# Reading a minibinder interface, one step at a time

The target is an isochorismatase-like domain-containing protein.

Target sequence: MLKLNPKTTALVLIDLQEGILPFAQAPHNAYDVITRSAKLAERFREAQSTVVLVRVGWSPDFTDALRQPVDAAHGGAALPENWWNFPAALGVQPGDINVTKRQWGAFYGTDLELQLRRRGVDTLVLGGIATNMGVESTARNAWELGFNLIVAEDMCSTASREQHEASVNWIFPRIARVRQCDEVIAAL

Starting minibinder: MKKFTLEELEAIFEMMNQFFQEFFEELFFSNDDGDDDDDELIQLFFKAYSELIKIMVELLKEYEKQ

Structure prediction before any mutation:
Amino acid sequence: MLKLNPKTTALVLIDLQEGILPFAQAPHNAYDVITRSAKLAERFREAQSTVVLVRVGWSPDFTDALRQPVDAAHGGAALPENWWNFPAALGVQPGDINVTKRQWGAFYGTDLELQLRRRGVDTLVLGGIATNMGVESTARNAWELGFNLIVAEDMCSTASREQHEASVNWIFPRIARVRQCDEVIAAL
Amino acid sequence: MKKFTLEELEAIFEMMNQFFQEFFEELFFSNDDGDDDDDELIQLFFKAYSELIKIMVELLKEYEKQ
């Protein structure tokens, strides 16, 4: 059975922010992702385990965004006013770590690894939006950096069930243990 | 006071969420018109959807407490 050491395990929640919630379309609805994430974050805080909240976004002029030529370019539209806000249900505390990223992966160009290493973290529980983009990019980086990784599948969502299942069935099992939120709660 | 079972509440939430998601796709992924009214509607959508999600999460948490 899954067993986690609260002193060396961190929760990493990717892009659970008001401007991103509409992109959590399938298979898990945004309200389920937030409800489960809030429950797990509260459990981590009660255990005095590290909680990391990652947000994505850019300056109003987007000069800090990736703009290389691609076949499916996105963006250019101004971010909505509430883009950066954490949903209140997450219960953000002063002791939580906030990380701002400007691309899919949460480690690249951020202090995420520094924060985790200095707290003696060796194991990450990962969830968020979107399964096959920011979550997967972060998961791949964490694995290559030598972290033990658990992906809480029912705390992830993306544009389609097919995209989610591609990550969960074909990528995450090779770099992580894939579990449900309640299994992680029980493991602390 | 609970007029709905959890199963009924979740079904209602799924219907409401699907409506907002269909509207989001029309608003966000439709062809660009450059209309100022569209910009205001986009801002209103993000605010409204965030409030809907907040309410849904609060109600789900209330049901789980019992």
């Amino acid at each position: 059975m899954l067993k986690l050491n609260p002193k060396t395990t961190a929760l990493v929640l990717i892009d659970l922010q008001e401007g991103i919630l509409p992109f959590a379309q399938a298979p898990h609805n945004a309200y389920d992702v937030i409800t489960r994430s809030a429950k797990l974050a509260e459990r981590f805080r009660e255990a005095q385990s590290t909680v990391v909240l990652v947000r994505v976004g850019w300056s109003p002029d987007f000069t800090d965004a990736l703009r290389q030529p691609v076949d499916a370019a996105h963006g250019g539209a101004a971010l909505p006013e509430n883009w950066w806000n954490f949903p209140a249900a997450l219960g953000v505390q002063p002791g939580d770590i906030n990380v701002t990223k400007r691309q899919w992966g949460a480690f690249y160009g951020t202090d995420l690894e520094l924060q985790l290493r200095r707290r003696g973290v060796d194991t990450l529980v990962l969830g968020g939006i979107a399964t096959n983009m920011g979550v997967e990019s972060t998961a791949r980086n964490a694995w290559e950096l030598g972290f033990n990784l658990i992906v809480a599948e029912d705390m992830c969502s993306t544009a389609s069930r097919e995209q989610h299942e591609a990550s969960v069935n074909w990528i995450f099992p090779r770099i992580a243990r894939v579990r449900q939120c309640d299994e992680v709660i029980a493991a602390l | 006071m609970k007029k709905f079972t959890l199963e009924e509440l979740e079904a209602i939430f799924e219907m409401m969420n699907q409506f907002f998601q269909e509207f989001f796709e029309e608003l966000f992924f439709s062809n660009d018109d450059g209309d100022d009214d569209d910009d205001e509607l986009i801002q209103l959508f993000f605010k409204a959807y965030s409030e809907l999600i907040k309410i849904m999460v609060e109600l789900l948490k209330e049901y789980e407490k019992q």

Every structure and every change in binding described here comes from computation, and none has been confirmed by measurement.

## The helix around target Y31

Does E64M bring a gain, a loss or no change?

A predicted gain. Binder E64, at the end of helix 3, only grazes target T35 and K39, and methionine keeps just the light touch on T35. Meanwhile binder N17 moves from target N29 and Y31 to Q25, binder F13 reaches N29, and binder E14 loses its backbone hydrogen bond to Y31. These shifts offer no clear explanation. E64M enters the baseline, the best design so far.

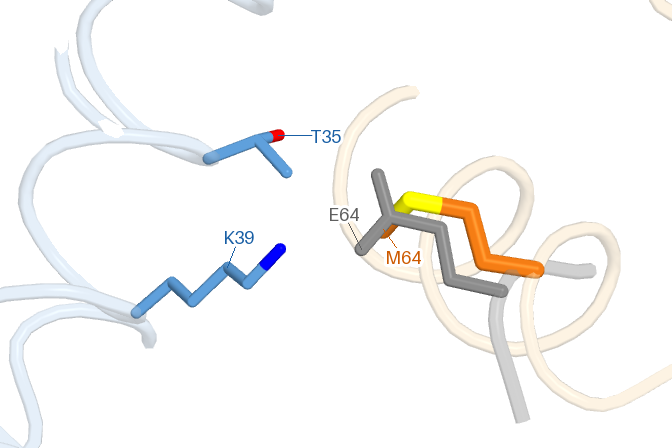
E64M beside target T35 and K39, with the old side chain gray, the new one orange and target residues blue. Only one of the repeated predictions is pictured each time, with dashes for its possible hydrogen bonds; some don't hold up in repeat predictions, and the text doesn't count them.

Does binding survive K54T intact?

No, it is predicted to weaken. Neither residue at this helix 3 position makes lasting contact with the target, although binder N17 swings back to target N29 and Y31. Threonine branches close to the backbone and suits helices less than lysine, so the cost may be structural. K54 stays.

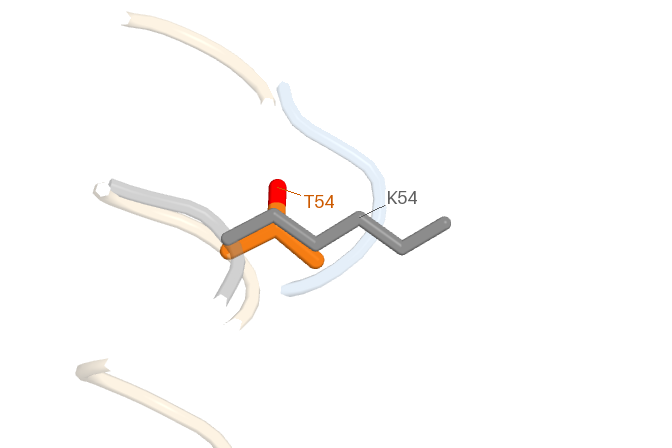
K54T, with no target residue near enough to draw.

What happens to binding if F13M, D39I and M56L are introduced together?

Predicted binding falls sharply, and the binder can no longer be placed reliably. In the baseline, binder F13 on helix 1 and M56 on helix 3 both lean on target Y31, F13 also meets N29, and D39 brushes target A78. Reshaping two neighbours of Y31 may spoil its fit, but no single substitution can be blamed. All are discarded.

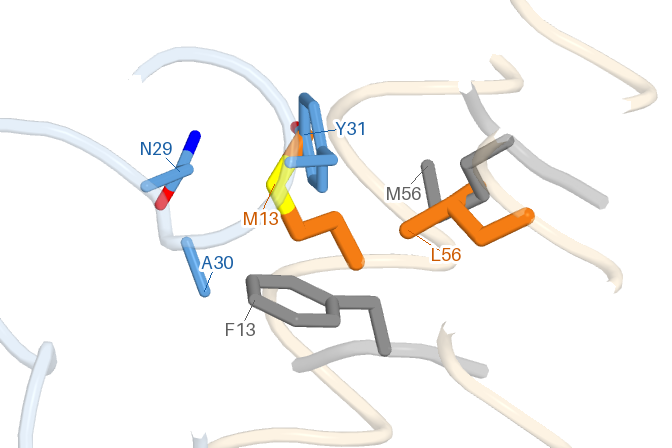
F13M and M56L laid onto the earlier pose, near target N29, A30 and Y31.

How would you describe the impact of E10D, D39E and V57G?

Strongly negative in the prediction, again with no dependable placement. Binder E10 and D39 have only glancing contacts, with target Y31 and A78, and both stay acidic. Binder V57, however, sits against target Y31 and I34. Glycine removes that hydrophobic side chain and tends to loosen a helix, making it the likeliest culprit, though it is not tested alone. The baseline stands.

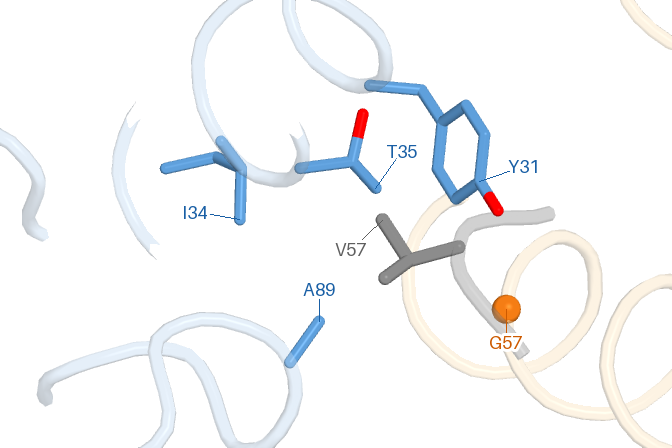
V57G with target Y31, I34, T35 and A89.

Gain, loss or no change from F13H, D39Q and S50A?

The model predicts a gain. Binder H13 keeps a flat ring against target N29 and Y31. At the start of helix 3, Q39 turns a faint contact into a hydrogen bond to the backbone of target A78. A50 rests on target E18 as serine did and is a better helix former, while binder M64 settles onto target T35. Any of these could contribute, and all three substitutions carry forward.

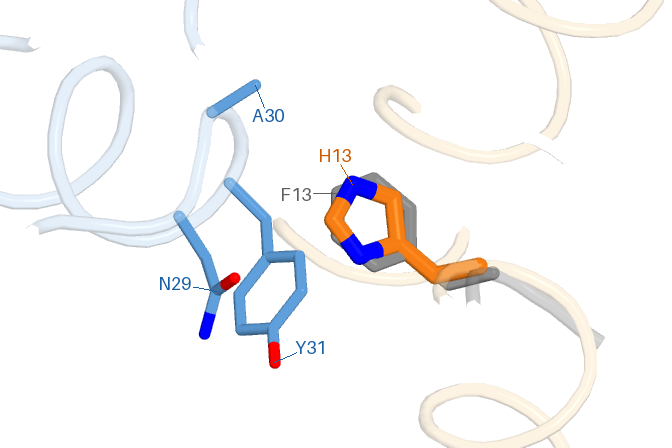
F13H with target N29, A30 and Y31.

## Target P22, F23 and the long loop

Does binding survive F28V with Q43R?

No, the predicted loss is large, and the binder shifts position. Binder F28 on helix 2 lay against target F23 and shared a backbone hydrogen bond with target G75. Binder Q43 on helix 3 touched target P80 and hydrogen-bonded to the E81 backbone. Neither replacement holds on to the target, and binder Q21 lets go of target Q25. Valine may be too short to stand in for the ring, though this step cannot separate the two substitutions. Both are dropped.

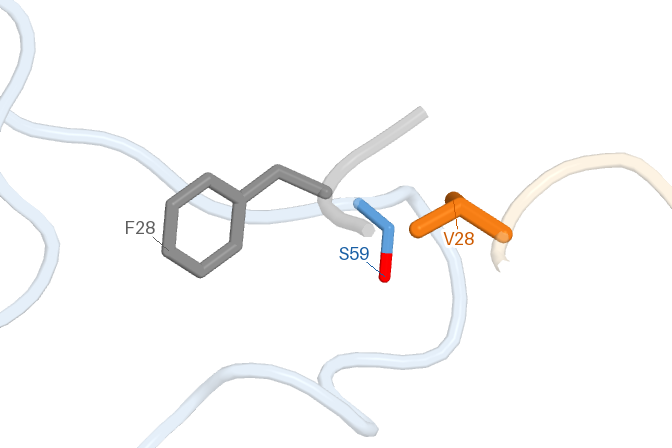
F28V near target S59, with the earlier binder laid onto the new pose.

What happens to binding with K47R?

It is expected to stay about the same. Binder K47 on helix 3 forms a salt bridge with target E81, whereas arginine merely skims target N82. The backbone bond between binder F28 and target G75 also goes. The salt bridge seems to add little, as is common when charges are exposed to water. K47 remains.

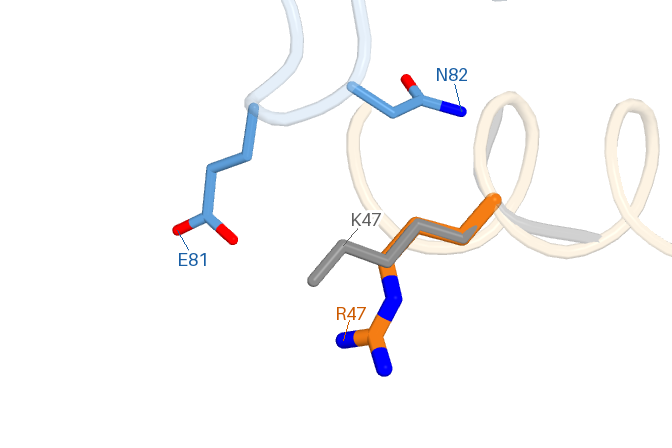
K47R with target E81 and N82.

What is the impact of F20W and D33A?

Positive, according to the prediction. Binder F20 on helix 1 covers target P22 and F23. Tryptophan keeps both contacts, extends to target Q25 and hydrogen-bonds to the P22 backbone, using a ring NH that phenylalanine lacks. Nearby, binder F28 reaches target P80, while binder F29 meets target H74 and takes over the backbone bond to G75.

Binder position 33 lies in a loop and stays clear of the target either way. W20 is thus the more plausible cause, without being isolated, and both substitutions join the baseline.

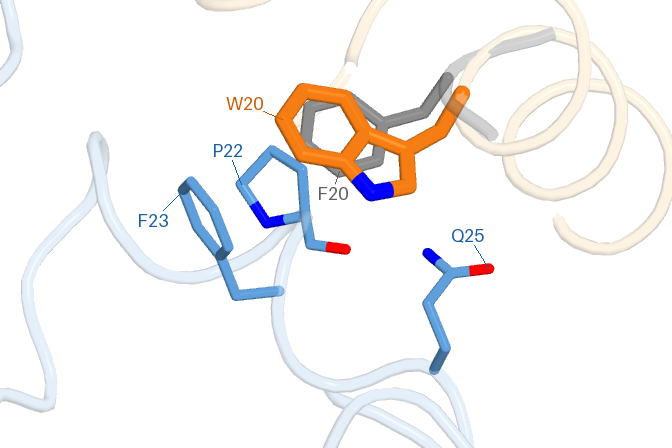
F20W with target P22, F23 and Q25.

## The pocket between target G19 and P80

Gain, loss or no change from F46Y with E51K?

A predicted loss. Binder F46 on helix 3 nestles among target G19, P22 and P80, with its backbone hydrogen-bonded to target N82. Tyrosine keeps all of this, and binder position 51 is out of contact whichever charge it carries. Binder F28 loses target P80 and binder Q43 loosens against target E81, but the cause is unclear. Neither substitution is kept.

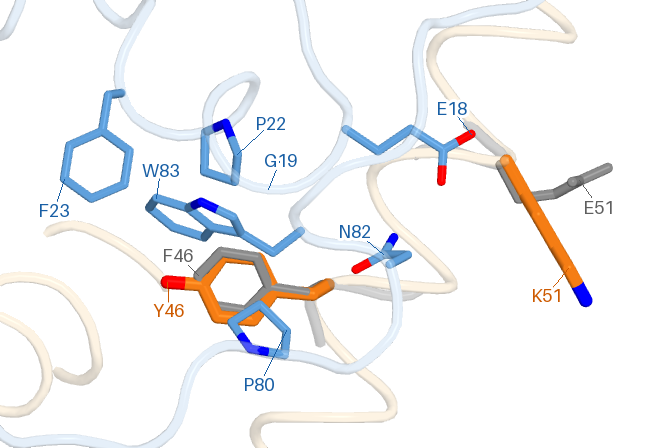
F46Y and E51K, with target residues including G19, P22, P80 and N82.

Does binding survive F46Y alone?

No, it weakens in the model, so E51K is not needed for a loss. The ring again keeps its partners, and binder Q43 again sits less closely against target E81. The contacts reveal little, but a hydroxyl could be hard to accommodate in a snug, largely nonpolar pocket. F46 stays.

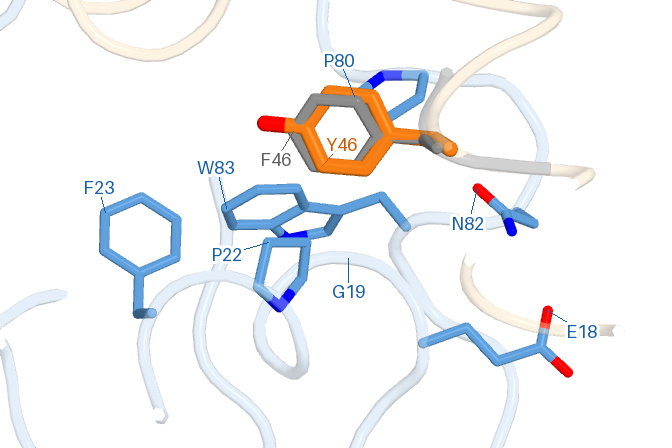
F46Y with target residues including G19, P22, P80 and N82.

What happens to binding if F46L is introduced?

Predicted binding decreases. Leucine still reaches target P22 and P80 but gives up G19 and the backbone bond to N82. New contacts from binder N31 to target G75 and binder V57 to target A89 do not make up for it. The pocket seems to want a flat, nonpolar ring, which leucine cannot supply. The baseline holds.

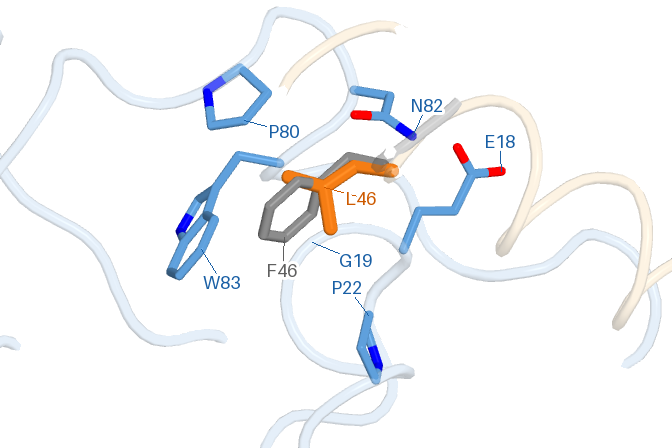
F46L with target residues including G19, P22, P80 and N82.

## The rim and the pocket together

How would you describe the impact of G34N?

Negligible, by prediction. Glycine in this binder loop has no stable partner on the target, and asparagine only brushes target G76 and A77. So light a touch probably buries too little surface to matter, and G34 is retained.

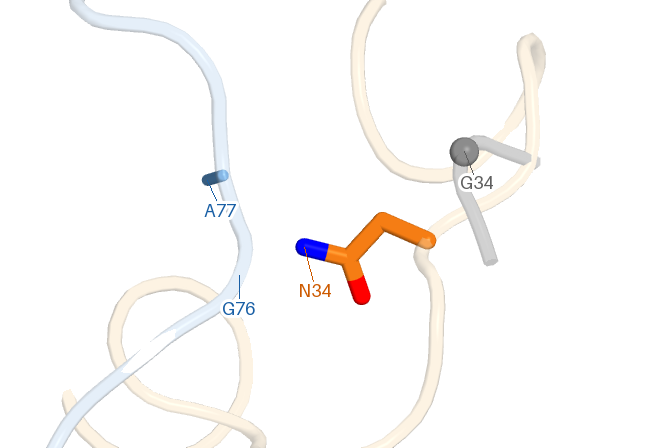
G34N with target G76 and A77.

Gain, loss or no change from N17S?

No real change is predicted. Binder N17 on helix 1 lies against target Q25 and hydrogen-bonds to it. Serine loses the close fit but keeps a hydrogen bond, suggesting that a small polar group is enough. The baseline keeps N17.

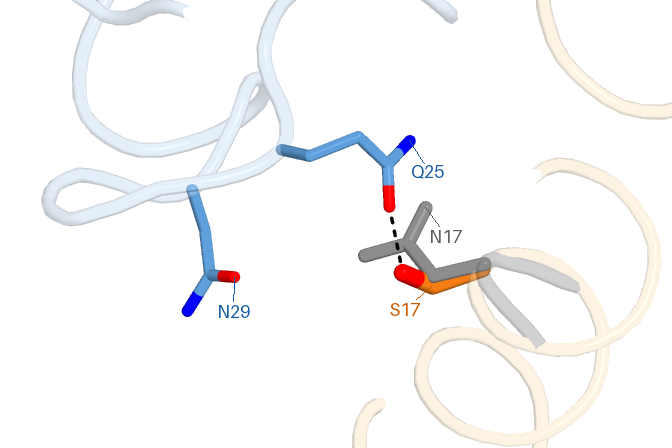
N17S with target Q25 and N29.

Does binding survive Q18A, G34N and F46Y?

No, it is computed to weaken. Binder positions 18, on helix 1, and 34 stay off the target before and after. Y46 keeps the pocket contacts, while binder F28 slips off target P80. Since G34N alone is neutral and F46Y alone is unfavorable, tyrosine is the likely cause. None carries forward.

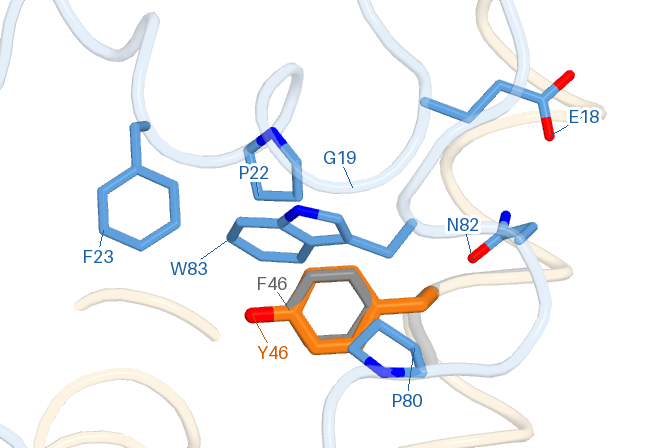
F46Y with target residues including G19, P22, P80 and N82.

What happens to binding with Q43R by itself?

It stays put in the prediction. Arginine gives up glutamine's contact with target P80 and its bond to the E81 backbone, and only grazes E81 despite their opposite charges. This tolerance points to F28V as the main trouble in the earlier pair, although the baseline has changed since. Q43 stays.

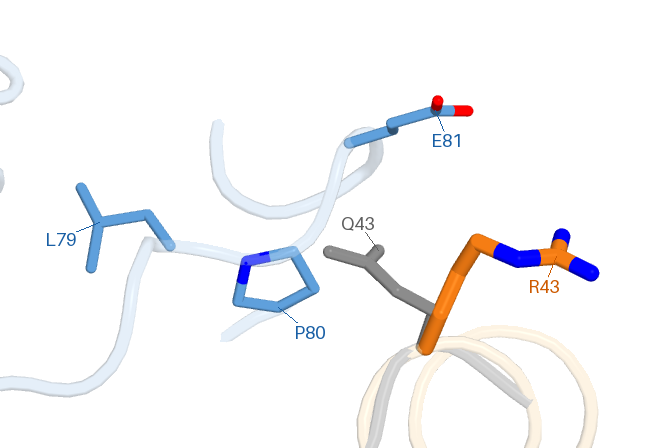
Q43R with target L79, P80 and E81.

What is the impact of E10Q, Q43R and F46L?

Negative, the model suggests. Binder position 10 still just skims target Y31. R43 now rests on target P80 and bonds through its backbone to target N82, while L46 keeps G19 and P22 but loses P80 and N82. Binder F28 also leaves P80, and binder W20 leaves target Q25. The result matches F46L alone, so the missing ring is the probable cause. The set is dropped.

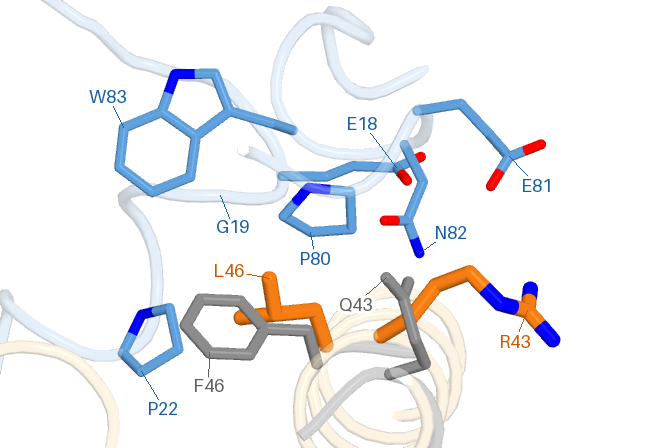
F46L and Q43R with target residues including G19, P22, P80, E81 and N82.

Gain, loss or no change from Q43R with F46Y?

A predicted loss. Binder R43 hardly reaches target E81, and Y46 retains the pocket contacts. Binder F28 trades target P80 for H74, displacing binder F29, which also loses its backbone bond to target G75. Every variant carrying Y46 fares worse, so tyrosine again looks responsible. The baseline is unchanged.

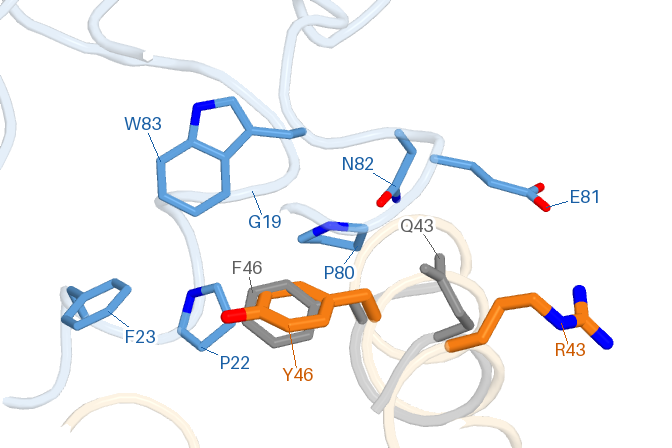
F46Y and Q43R with target residues including G19, P22, P80, E81 and N82.

## What this target asks of a binder

The best design carries F13H, F20W, D33A, D39Q, S50A and E64M. It is predicted to bind far better than the starting design, with a confidently modelled interface.

Final minibinder: MKKFTLEELEAIHEMMNQFWQEFFEELFFSNDAGDDDDQELIQLFFKAYAELIKIMVELLKEYMKQ

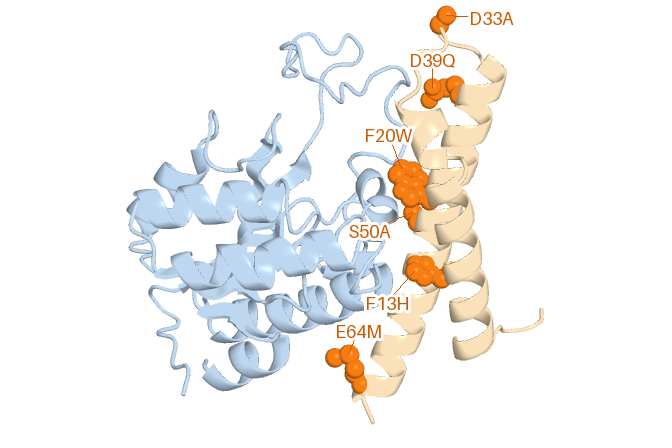
The final complex, with the target pale blue, the binder pale orange and side chains that differ from the start as orange spheres.

The predictions favor aromatic rings around target P22, F23 and the long loop. Binder F46 fills the pocket at target G19, P22 and P80, with binder F45 and Y49 also against P22. Binder W20 adds a hydrogen bond to the P22 backbone, and binder F28 and F29 cover F23 while pairing with the loop's backbone.

Around target Y31, they favor a ring at binder position 13 and hydrophobic side chains at binder I53, M56, V57 and L60, with M64 beside target T35. The rim is more forgiving: asparagine or serine at binder position 17, glutamine or arginine at 43, and lysine or arginine at 47 perform about equally.

They argue against tyrosine or leucine at binder position 46 and threonine at 54. Valine at 28, glycine at 57, and F13M with M56L also look risky, although each appears only alongside other substitutions.